The starting design is a 72-residue minibinder that lays two helices against strands and loops of its target, the ligand-binding protein SH3 from Gammaproteobacteria.

Target sequence: MWPNTTLPVKAKVLKPYQSAYPKPISFEVGEAVSLGEMDDEYPGWIRVTTADGNTGWAPLKYLVSSGPNDAIATTQYSAQELSAEAGESVELIKQLDGWAWCLDNEGRHGWLPSALLQPI

Starting binder: QEKKPSPSSIEEFMLRIILQIVEQLIENGEDEESFKRALENLAKNPVFQKGPVQYEDLVKIFEELYKEFLED

In silico complex, binder last:
């Protein structure tokens, strides 16, 4: 476990992961979004629709309510995921509610499930 | 009619959002450029465009709050 580890750190990918979302959502600070349902598997993640009509999962902590089904982003965010192979080394940049924002050896950034990562 | 917020209630709501954004930017260690981009995005948001608070006042409020958080 690594809750108090100073980030960024290196980590090993324990199992392969394939990204399932070919068109990830993103938003900037101050941007308006529409809200959907909370994620059942990962508490703290909520369905978001951006102004272009795209939808995806985003951290509730990055949003402030502006209405019953509306929010304003307080943090820049991209839902981009990495695909990774078992044994691959990545750099963990931040961790949030069961997911880690990582940098791979090809210079790509993206989310990976924290459970698949073991800090080295 | 029945649930339409008053002008003072809209102003309060806008200020609360501004405060939350400033707090988050400082917590995340964001620089002044990110602060300016956030303000520009808020100015384009329909809630803020049609509200009682003008863009110039938003700029002043953001700057005052940002200074206060840095000083504390």
């Amino acid at each position: 476990m690594w809750p108090n580890t100073t980030l960024p750190v290196k980590a090993k990918v324990l199992k392969p992961y394939q990204s399932a979302y070919p068109k990830p959502i993103s938003f900037e600070v101050g941007e308006a979004v529409s809200l959907g349902e909370m994620d059942d598997e990962y508490p703290g993640w909520i369905r978001v629709t951006t102004a272009d009509g795209n939808t995806g999962w985003a951290p509730l902590k990055y949003l402030v309510s502006s209405g019953p089904n509306d929010a304003i982003a307080t943090t820049q965010y991209s839902a981009q995921e990495l695909s990774a192979e078992a044994g691959e080394s990545v750099e963990l940049i931040k961790q949030l509610d069961g997911w880690a924002w990582c940098l791979d050896n090809e210079g790509r950034h993206g989310w990976l499930p924290s459970a698949l990562l073991q800090p080295i | 009619q029945e649930k339409k917020p008053s002008p003072s209630s809209i102003e309060e709501f806008m200020l609360r959002i501004i405060l939350q954004i400033v707090e988050q930017l400082i917590e995340n260690g964001e620089d002044e450029e990110s602060f300016k981009r956030a303000l520009e995005n808020l100015a384009k948001n329909p809630v803020f465009q049609k509200g009682p608070v003008q863009y110039e006042d938003l700029v002043k409020i953001f700057e005052e709050l940002y200074k206060e958080f840095l000083e504390d």

The binder's first helix runs across target S66, V64, I72 and T74, reaching V29 and T75 at its end. Its second helix covers target V29, G30 and I72. All structures and outcomes here are computed, not measured. Each mutant is compared with its parent, the best design so far.

## Q24K and N45S

Binder Q24 rests against target T74, while N45, in a binder loop, grazes target G30, A32 and I72. Do Q24K and N45S leave affinity intact?

Predicted affinity actually increases, and this mutant becomes the parent. Both new residues keep the old contacts, which leaves the gain unexplained.

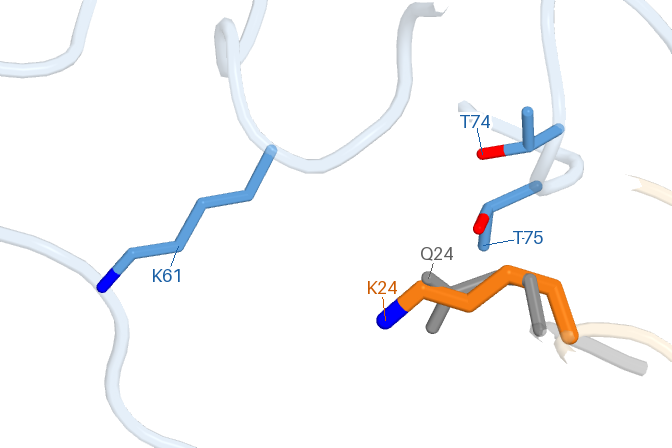
Q24K near target K61, T74 and T75, with the old side chain gray, the new one orange and target residues blue. These views use one predicted model apiece and draw its polar contacts as dashes; the text counts only contacts that most of the models share.

## I17D

In the first helix, binder I17 sits against target V64, S66 and I72. Does I17D make the design bind better?

No, it is predicted to bind far worse, and cannot be placed reliably on the target. Burying a charge against valine and isoleucine is the likely cost.

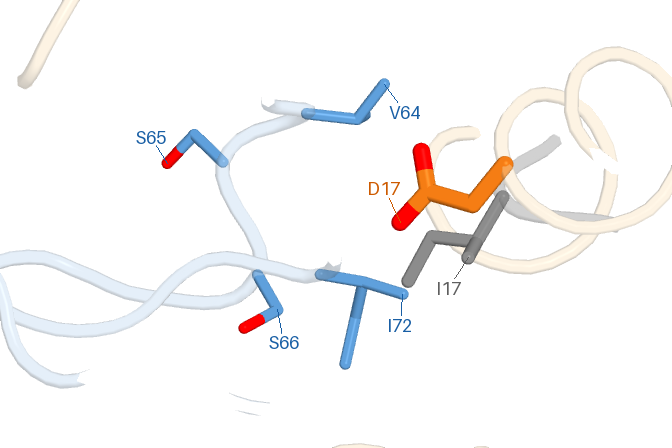
I17D beside target V64, S66 and I72.

## L25G and A38G

Binder L25 and A38 meet target V29 from the first and second helices. Are L25G and A38G tolerated without loss of affinity?

Yes, predicted affinity is about unchanged, and the parent stays. The glycines only brush the target, but binder E30 now reaches target V29 and binder N28 hydrogen-bonds to target T75, which may compensate.

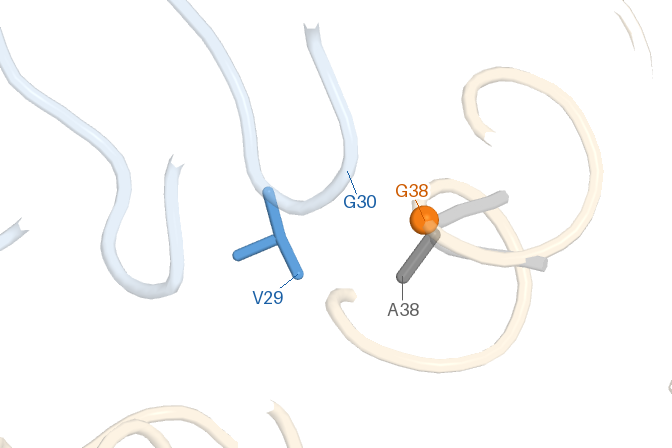
A38G beside target V29 and G30.

## Q20F and N41I

Binder Q20 touches target V64, and binder N41 lies against target G30 while hydrogen-bonding to the backbone of target V29. Could Q20F and N41I give a tighter hold?

No, the modelled hold is far looser, with no dependable pose. Isoleucine's side chain cannot make that hydrogen bond, though the bulky phenylalanine may share the blame.

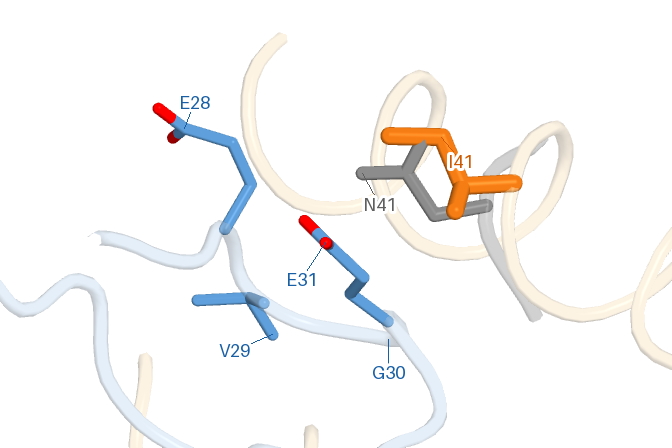
N41I, laid onto the parent's pose, near target V29, G30 and E31.

## Q20E and V47L

Binder Q20 leans on target V64, and V47, in the binder's third helix, skims target S66. What is the verdict on Q20E with V47L?

Favourable: predicted binding goes up, and both replacements are carried forward. E20 and L47 keep the old contacts, while binder F48 now meets target I72. That added hydrophobic packing may help, but neither replacement can be credited alone.

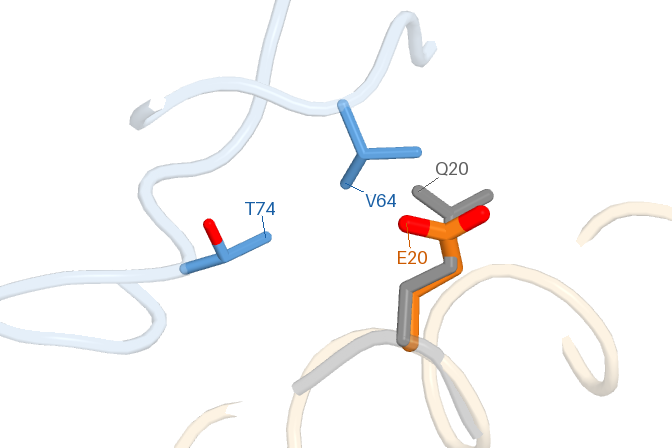
Q20E beside target V64 and T74.

## L25E and A38G

Binder L25 and A38 both contact target V29. Where does a mutant with L25E and A38G land relative to the parent?

Far below it in predicted binding, with its placement uncertain. A38G was tolerated alongside L25G in an earlier parent, so suspicion falls on glutamate's charge beside the target's valine.

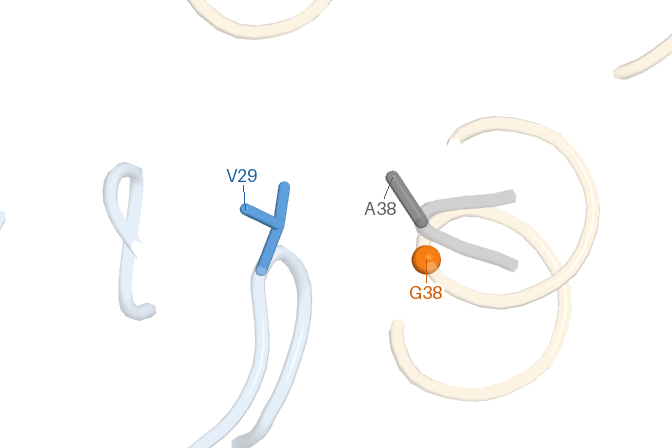
A38G beside target V29.

## I17V

Binder I17 spans target V64, S66 and I72. Does I17V leave affinity intact?

No, predicted affinity drops sharply. Valine keeps target V64 and I72 but loses S66. Binder E20 and N41 also lose contact with target V64 and E31 respectively, although binder I21 gains target V29 and binder L42 gains target G30. Being hydrophobic seems insufficient here: isoleucine's extra carbon probably helps seat the helix.

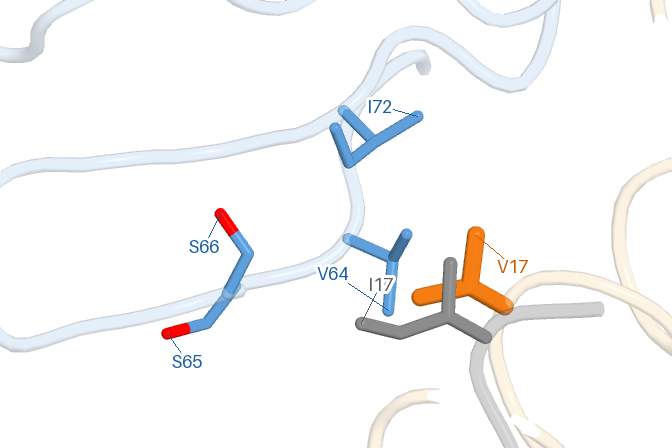
I17V beside target V64, S66 and I72.

## A38Y and N41F

In the second helix, binder A38 touches target V29, while binder N41 hydrogen-bonds to that residue's backbone and contacts target G30 and E31. Do A38Y and N41F improve binding?

No, computed binding is far worse, and no convincing pose emerges. Two aromatic rings probably crowd this close approach, and phenylalanine gives up the hydrogen bond.

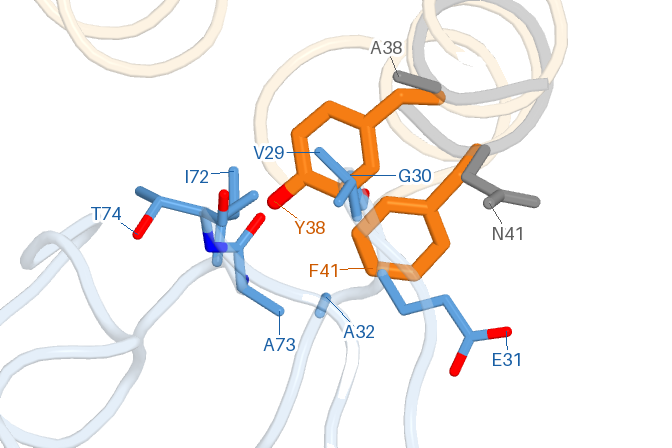
A38Y and N41F, laid onto the parent's pose, near target V29, G30, E31 and I72.

## E11V and L25I

In the first helix, binder E11 has no lasting target contact, while binder L25 touches target V29. Are E11V and L25I tolerated?

No, predicted affinity falls. Neither new residue holds a contact, although binder I21 picks up target V29. Isoleucine branches closer to the backbone than leucine and may fit poorly, but E11V could also contribute.

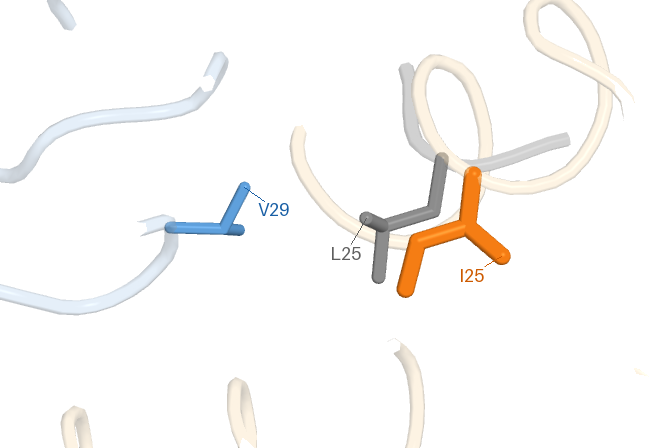
L25I beside target V29.

## I21M and R37E

Binder I21, in the first helix, rests on target T74, and binder R37, in the second, grazes target V29. Could I21M and R37E tighten the hold?

No, the expected hold is far looser, without a trustworthy pose. The longer methionine may fit badly, or the charge reversal may be unwelcome near the acidic target E28 and E31. This mutant cannot separate the two.

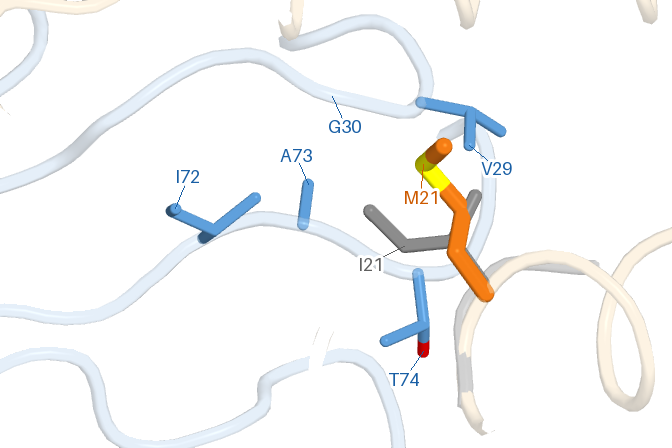
I21M, laid onto the parent's pose, near target V29, I72 and T74.

## K24T and L25I

Binder K24 lies against target T74, and binder L25 against target V29. What verdict do K24T and L25I earn?

Unfavourable: predicted binding goes down steeply. T24 still touches target T74, but I25 loses its contact. Binder L42 gains target G30 as binder N41 loses target E31. The drop exceeds that of E11V with L25I, hinting that threonine, short and less suited to helices, adds a cost.

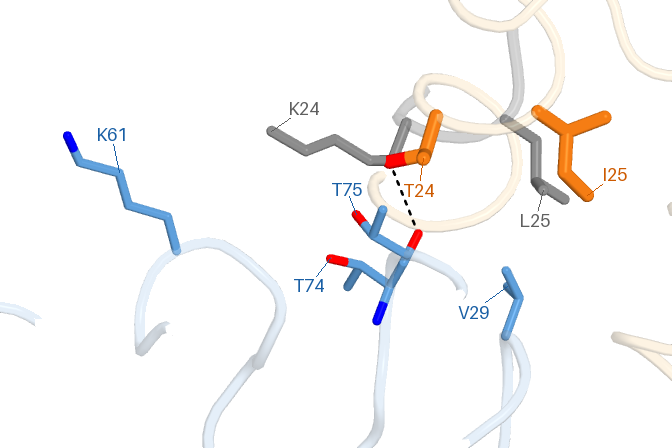
K24T and L25I near target V29, T74 and T75.

## A38M

Binder A38 sets its methyl group against target V29. Where does A38M land relative to the parent?

Far below it in the prediction, with no reliable docking. Since glycine was tolerated in one pairing and the tyrosine-bearing mutant fared badly, there is probably room only for a small side chain.

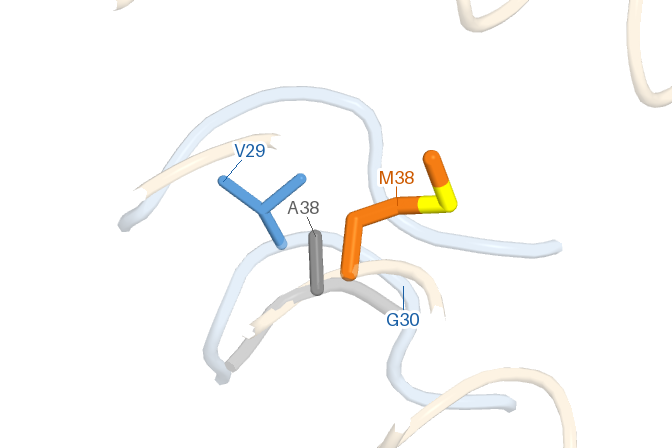
A38M beside target V29 and G30.

## F13M

Binder F13, early in the first helix, contacts target S66. Does F13M leave affinity intact?

Predicted affinity in fact rises, making this the new parent. M13 keeps the contact with target S66, and binder I21 gains target V29. A flexible chain in place of a rigid ring may let the helix settle better.

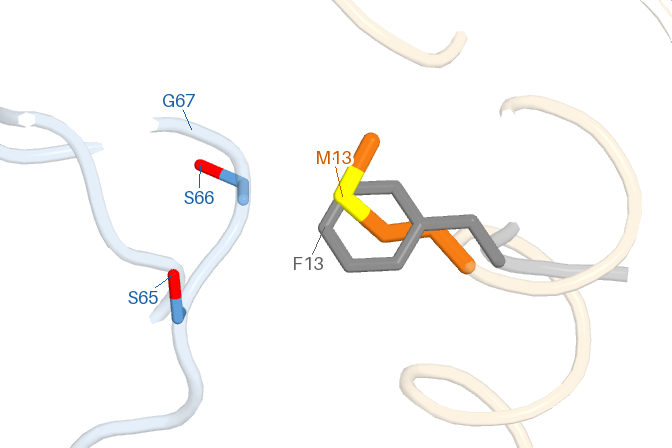
F13M beside target S65, S66 and G67.

## K24H

Binder K24 rests on target T74. Does K24H make the design bind better?

No, it is predicted to bind worse. Histidine touches target T74 and T75 and adds a hydrogen bond to the backbone of T74, so the contacts do not explain the loss.

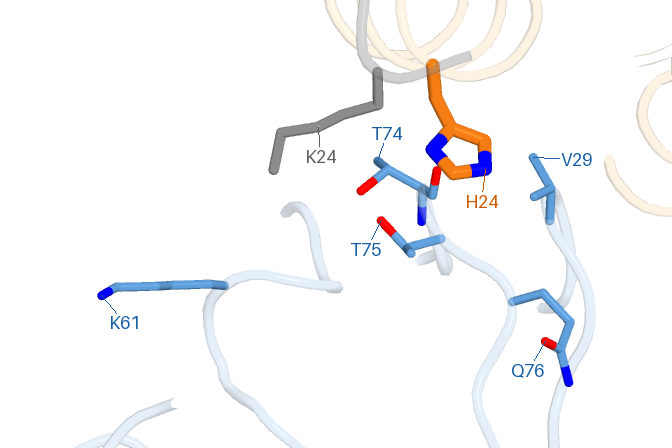
K24H near target K61, T74 and T75.

## D72Q

D72, the binder's C-terminal residue, makes no persistent contact with the target. Is D72Q tolerated without loss of affinity?

Yes, computed affinity is about the same, and the parent is kept. Glutamine makes no steady contact either, so this charge probably matters little.

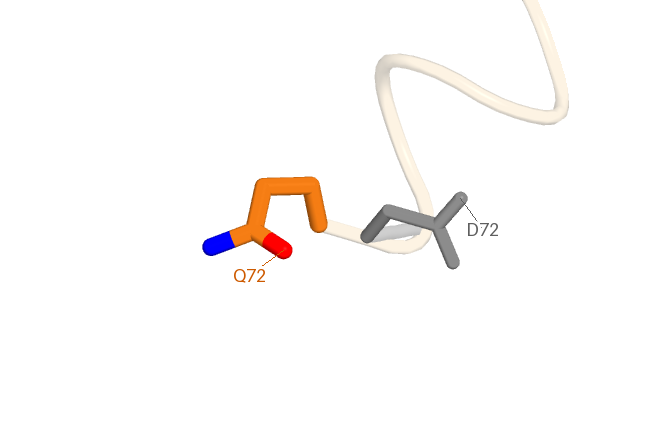
D72Q, with the parent laid onto the new pose and no target residue close enough to draw.

## L25I

Binder L25 sits against target V29. Could L25I alone give a tighter hold?

No, the modelled hold is looser, and isoleucine loses that contact. Glycine lost it too without penalty, but alongside A38G and with new contacts nearby. The likely problem is a change of shape that nothing makes up for.

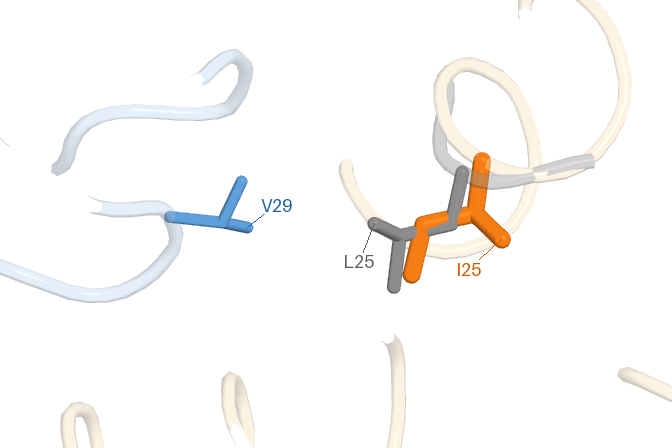
L25I next to target V29.

## The resulting design

The best design is the F13M mutant, which also carries Q20E, Q24K, N45S and V47L. Its predicted binding is far better than the starting design's, and its interface is modelled with moderate confidence.

Final binder: QEKKPSPSSIEEMMLRIILEIVEKLIENGEDEESFKRALENLAKSPLFQKGPVQYEDLVKIFEELYKEFLED

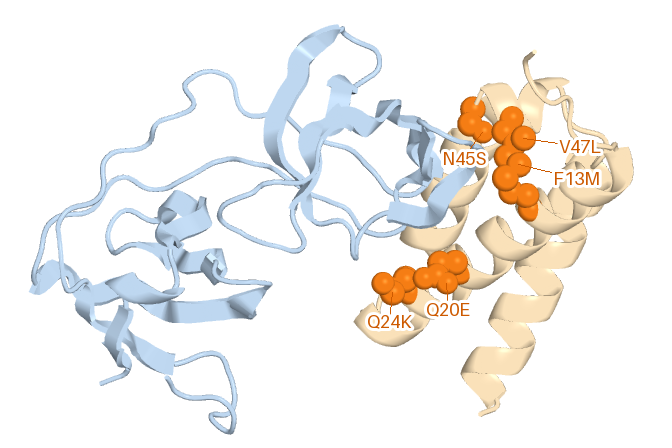
The final complex, with the target pale blue, the binder pale orange and side chains that differ from the start as orange spheres.

## What does this target want from a binder?

The predictions favour closely fitted hydrophobic side chains over target V29, V64 and I72. On the binder, that means isoleucine at 17, leucine at 25 and a small residue at 38, supported by I21 and L42. They also favour keeping binder N41, which hydrogen-bonds to the target backbone, although it was only replaced in pairs.

Toward the edges, they prefer methionine to phenylalanine at binder position 13, against target S66, and lysine to histidine at 24, against target T74. Binder E20 and L47 touch target V64 and S66 respectively, and were beneficial as a pair.

The predictions argue against charge or a shorter chain at binder position 17, isoleucine and probably glutamate at 25, and bulk at 38.